Designing a minibinder against a Spirochaetota CoA-binding protein

The binder covers a surface made mostly of loops on a CoA-binding protein from a Spirochaetota bacterium. A polar stretch bearing arginine and lysine leads into a phenylalanine, and the rest of the site mixes prolines and other nonpolar residues with glutamines and a glutamate.

The target sequence is: MENLIRDYLIGKTFAVVGASRNPSKFGYQVFRNLLMRGKTVYPINPNIDEIDGIKVYKSIIEIPEVPFGAHFIVPPTVTEKVLEDVIKKGINYVWMQPGSESKRAIELCKNNGINVIYNRCILQIPV

The starting binder, 64 residues long, is: SREEKLEKTKKELSKKTKKEIHKIARKEGAGLDDEEDNEIDEYLKEYSKEELVEYYAKMIVGMQ

Predicted starting complex, target first:
Amino acid sequence: MENLIRDYLIGKTFAVVGASRNPSKFGYQVFRNLLMRGKTVYPINPNIDEIDGIKVYKSIIEIPEVPFGAHFIVPPTVTEKVLEDVIKKGINYVWMQPGSESKRAIELCKNNGINVIYNRCILQIPV
Amino acid sequence: SREEKLEKTKKELSKKTKKEIHKIARKEGAGLDDEEDNEIDEYLKEYSKEELVEYYAKMIVGMQ
Repeated sequence: MENLIRDYLIGKTFAVVGASRNPSKFGYQVFRNLLMRGKTVYPINPNIDEIDGIKVYKSIIEIPEVPFGAHFIVPPTVTEKVLEDVIKKGINYVWMQPGSESKRAIELCKNNGINVIYNRCILQIPV
Repeated sequence: SREEKLEKTKKELSKKTKKEIHKIARKEGAGLDDEEDNEIDEYLKEYSKEELVEYYAKMIVGMQ
């Protein structure tokens, strides 16, 4: 797991599924954390248009490139549904924040050759 | 331990209503963007209490 986390954090481009514009929400904190690490971030949230001047996409498919990784902070049933788009898009790294994972979501990643991190919080890793 | 905290949190949340669980989770920073009260009622209908307990307990304990 630690080698996989290191490899993930070397990547430069990330979708954040469940990004939020509200600074008190974990979805905002994860979004900001990746920005503070110097990453290009594509926030995914169907209910908002922008966060801090950054365009929000309705789906991973709409991103104009293939991100290195996809970071999840949503309920597990949403994770499972959006993983179909991750597979179609060709994203090879996935991080599921605590509570966003399910056994089915993890198995879906593994069965499709996607490197998956779960049961770890990116906010607890020094920038 | 974190596992002990998780099970304690699940047990405590299981004693509450969906609305109470949601309010606690929002105070801790969980959930999506803020919703109006009627939108909250619609959101809560999409999930069972067991699903909300599992999700919010893991987020609250895992983000600490």

Every structure and every effect on binding here is a computer prediction, and none is measured. Each candidate is made from the running best and compared with it.

1. What does A30V do, at a binder loop alanine that only grazes target K25 and F26? Predicted affinity stays about the same, and the starting design remains the running best. The valine rests against F26 and makes a backbone hydrogen bond to K25, but binder M63 loses contact with target C121, which may offset the gain.

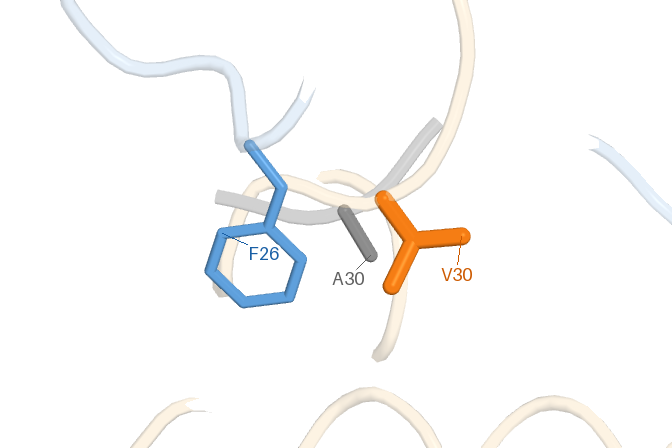
A30V beside target F26, with the old side chain in gray, the new one in orange and target residues in blue. The close-ups each come from a single predicted structure, whose polar contacts are dashed; the text follows the consensus of the predictions, so the two can differ.

2. Binder M63, in helix 4, lies against target F26, I73, Q97 and C121, so what follows from M63H? Predicted affinity rises sharply, and this becomes the running best. Histidine keeps F26 and C121, meets target P98 and hydrogen-bonds to Q97, suggesting that a ring with polar nitrogens suits this mixed patch. The binder's loop may contribute too: G31 gains a backbone hydrogen bond to target K25, while D33 and E35 form salt bridges with target K25 and R21, respectively.

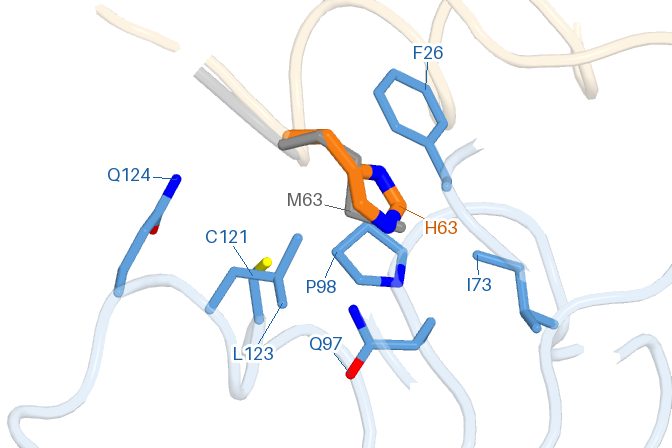
M63H among target F26, I73, Q97, P98 and C121.

3. Does E28K matter, reversing a charge in binder helix 2 that hardly reaches target F26? Computed binding goes down. Target K25 loses its bonds to binder A30, G31 and D33, and the similarly charged binder R26 comes near it. The glutamate may help indirectly, by keeping its neighbors in position.

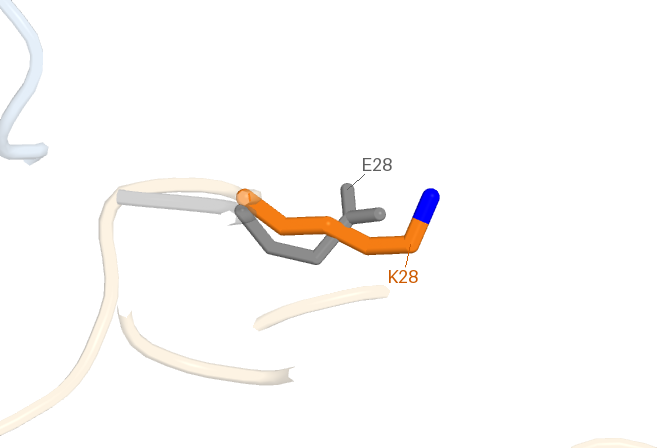
E28K, with no target residue near enough to show.

4. What about E35I, where the binder's loop glutamate pairs with target R21? The predicted effect is strongly negative. Isoleucine merely brushes target N47, and hydrogen bonds vanish from binder A30 and G31 to target K25 and from binder E36 to N47. A branched, nonpolar side chain cannot keep the salt bridge and probably unsettles the loop.

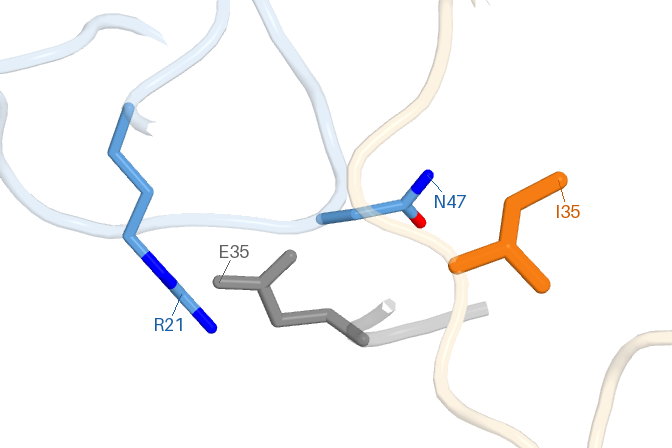
E35I with target R21 and N47.

5. How does E35D, which shortens the partner of target R21, fare alongside V53I, at a helix 4 position with no lasting target contact? This candidate is expected to be a weaker binder. Neither new residue holds the target, and binder G31 and D33 release target K25, despite new contacts around target P75, T77 and V78. Aspartate may be too short to reach R21, though V53I could share the blame.

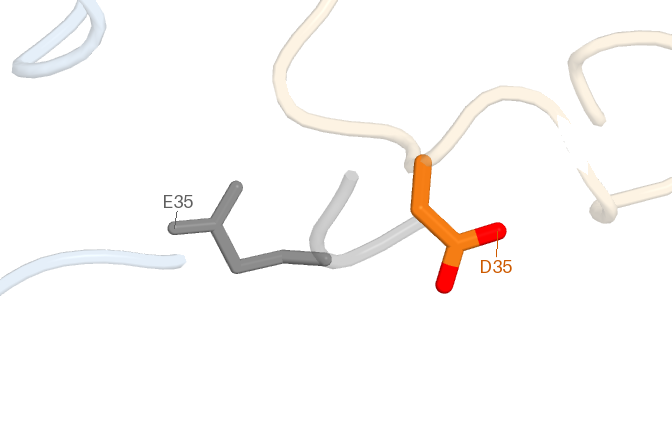
E35D, with the old binder laid onto the new pose and no target residue within drawing range.

6. And if E35K puts a positive charge where the binder meets target R21? Predicted affinity decreases, though less than with isoleucine. Lysine finds no stable partner, and binder A30 loses its bond to target K25. Charge is evidently only part of the story: a flexible, polar residue may disturb this loop less than a nonpolar one.

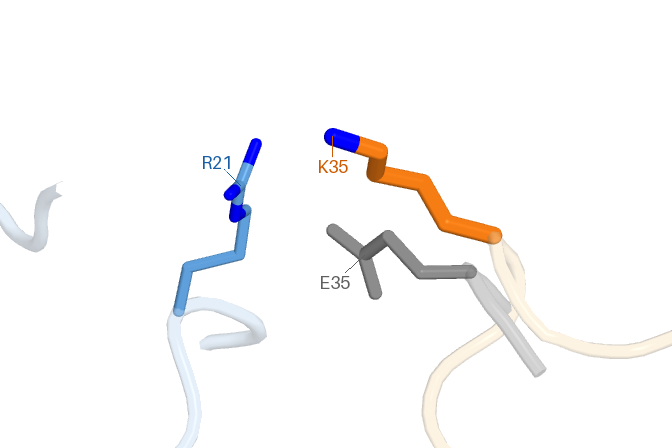
E35K beside target R21.

7. What happens when E28R and E35I together replace the binder glutamates that skim target F26 and pair with target R21? Computed binding goes down steeply. The new residues only brush target F26 and N47, the salt bridge is gone, and the loop's backbone bonds to target K25 break. E35I is very costly alone, so the arginine's share is unclear.

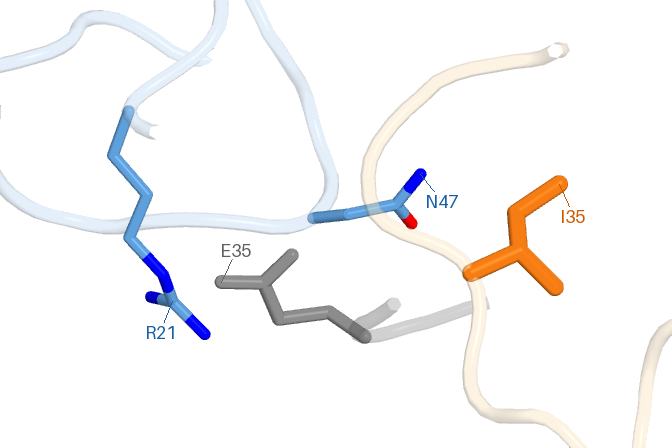
The E35I substitution of this pair, with target R21 and N47.

8. Binder G62, in helix 4, lightly touches target P98, C121 and Q124, so what does G62Q bring? Predicted affinity falls a long way. Yet the glutamine settles against P98 and makes a backbone hydrogen bond to Q124. These contacts do not explain the result.

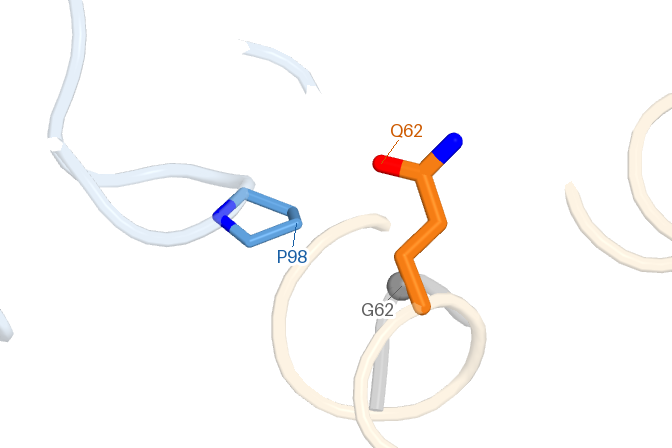
G62Q beside target P98.

9. Suppose D33E lengthens the binder residue bonded to target S20 and K25, while E35I replaces the partner of target R21: what then? This is expected to be a much weaker binder. Both salt bridges disappear, and E33 only skims target K25, N45 and N47, although binder D34 takes over the bond to S20. The longer acid may fit poorly, but E35I could account for the drop by itself.

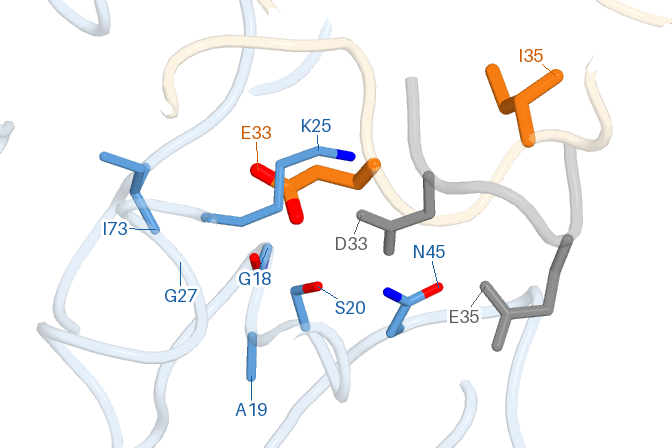
D33E and E35I, with target residues including S20, K25 and N45.

10. What comes of A30F with Y47P, given that binder A30 now holds target K25 and F26, and binder Y47, also in a loop, hydrogen-bonds to target T77? Predicted affinity decreases greatly. Phenylalanine still meets F26, but proline has no steady partner, and the binder shifts, losing its salt bridges to target K25 and R21. Either the added bulk or proline's constrained backbone could be responsible.

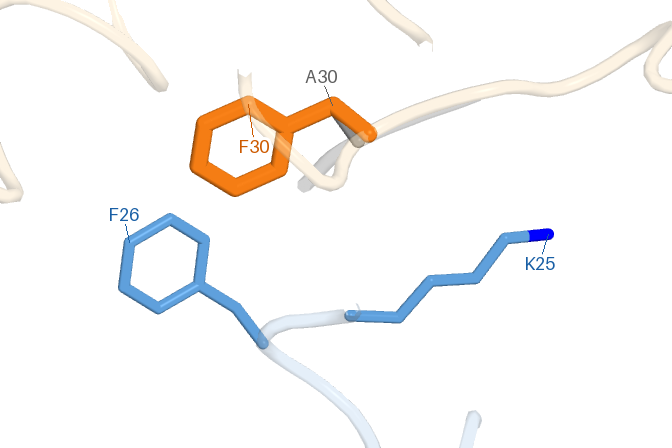
A30F with target K25 and F26.

11. Binder K58 touches target G99 and pairs with E101, while binder H63 sits among target F26, Q97, P98 and C121, so how do K58F and H63E fare? The predicted effect is heavily negative. No reliable placement of the binder emerges, leaving the new contacts unknown. Removing a salt bridge and putting an acid in a partly nonpolar patch are both plausible causes.

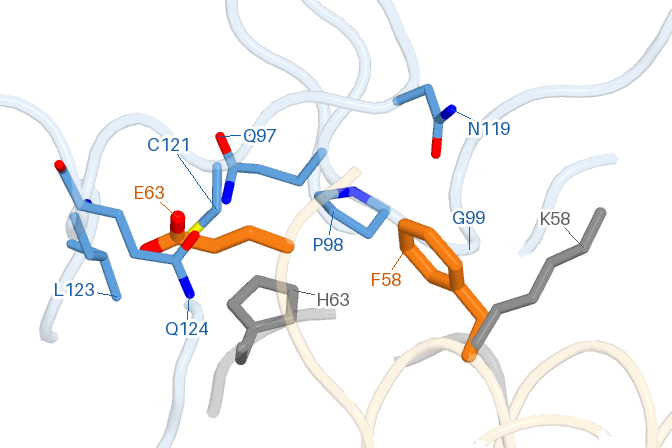
K58F and H63E laid onto the earlier design's pose, with target residues including Q97, P98, G99 and C121.

12. What if A30E and Y47K add charges where the binder's alanine meets target K25 and F26 and its tyrosine meets target T77? Predicted affinity falls. E30 keeps F26 without pairing with K25, and K47 holds nothing steadily. Binder D33 trades its usual bonds for one to target N22, and binder E35 releases target R21. That rearrangement may be the cost, though neither substitution is isolated.

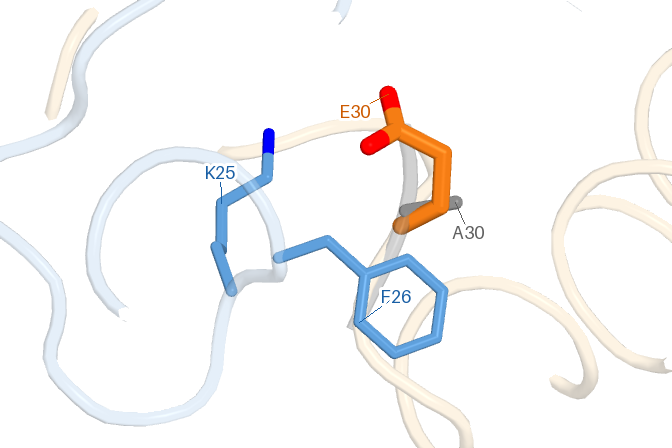
A30E with target K25 and F26.

13. Binder G29 bonds backbone to backbone with target F26, and binder M59, in helix 4, rests on target F26 and I73, so what do G29Y and M59H do? Computed binding goes down by a wide margin. Histidine retains F26, but tyrosine lies against target V74 and P75, the backbone bond is lost, and the binder moves. The original fit may need glycine's small size, although M59H may also contribute.

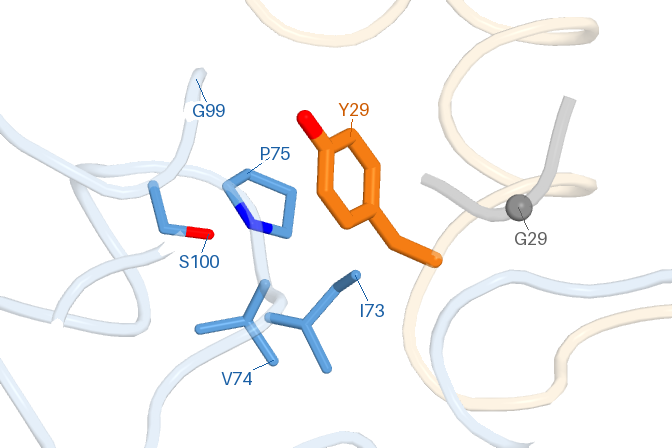
G29Y near target I73, V74 and P75, with the old binder laid onto the new pose.

14. How about A30D, at the binder's contact with target K25 and F26, plus H63N, at its contact with target F26, Q97, P98 and C121? Predicted affinity falls sharply. Asparagine keeps those partners and adds a hydrogen bond to the P98 backbone, whereas aspartate keeps K25 but leaves F26. The binder shifts and lets go of target R21 and N47, which points tentatively to A30D.

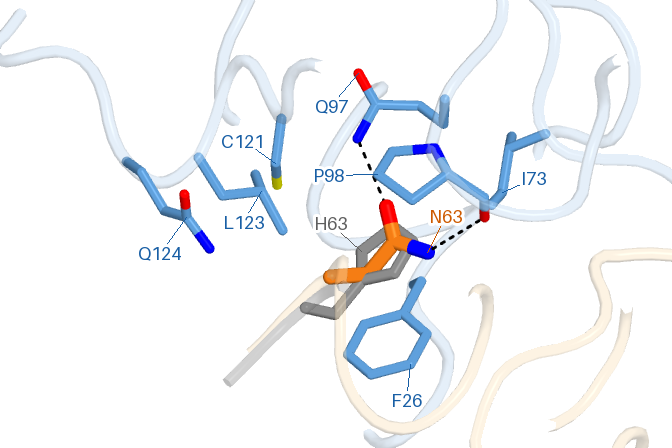
H63N among target residues including F26, Q97, P98 and C121.

15. What results when E28D and E35A shorten the binder side chains that graze target F26 and pair with target R21? The candidate is expected to be a far weaker binder. Aspartate still grazes F26, alanine loses the salt bridge, and the loop releases target K25 as it does with E28K. Both substitutions may matter, so keeping the charge at 28 is not necessarily harmless.

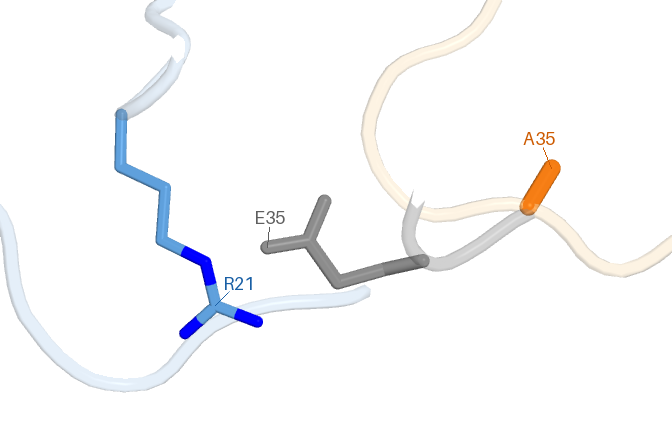
E35A beside target R21.

16. What do E46N and Y55F do, when binder E46 in helix 3 has no lasting target contact and binder Y55 in helix 4 covers target V74, P75, P76 and G99? Predicted affinity increases, making this the running best. N46 has no steady partner, phenylalanine keeps all but V74, and binder Y43 joins it on P75, while binder M59 leaves target I73. A ring without a hydroxyl may suit this nonpolar patch, but the credit cannot be divided between the substitutions.

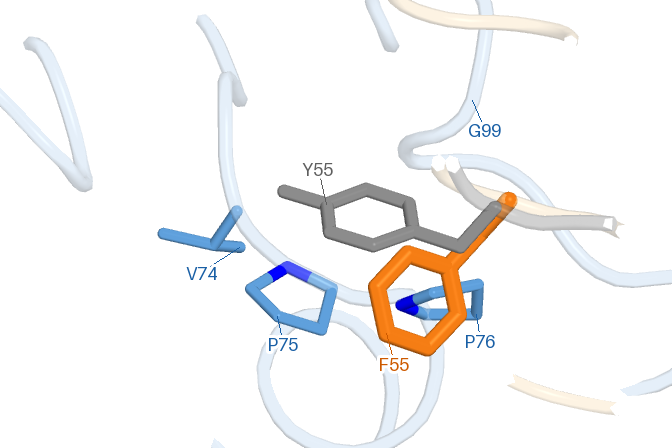
Y55F with target V74, P75, P76 and G99.

The best design overall carries M63H, E46N and Y55F, and its predicted affinity is far above that of the start: SREEKLEKTKKELSKKTKKEIHKIARKEGAGLDDEEDNEIDEYLKNYSKEELVEFYAKMIVGHQ

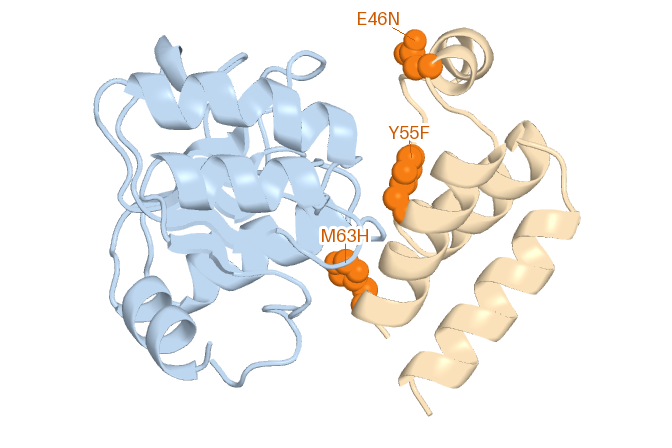
The final complex, with the target in pale blue, the binder in pale orange and side chains that differ from the start as orange spheres.

What, then, does this target want? The predictions most clearly favor histidine at binder position 63, where a polar ring can lie against target F26, P98 and C121 while bonding to Q97. They also favor an aromatic ring at 55 over target P75 and P76, with phenylalanine tried only alongside E46N. The best design retains binder K58 opposite target E101, M59 against target G99 and Y47 against target T77.

Along the binder's loop, the predictions favor glutamate at 35 for target R21. Less certainly, they favor aspartate at 33 for target S20 and K25, and small residues at 29 to 31 whose backbones can reach target K25 and F26, though valine is tolerated at 30. They argue against replacing E35 and against lysine at 28 or glutamine at 62. New contacts elsewhere do not rescue predicted binding in any candidate that loosens the loop's hold on target R21 and K25.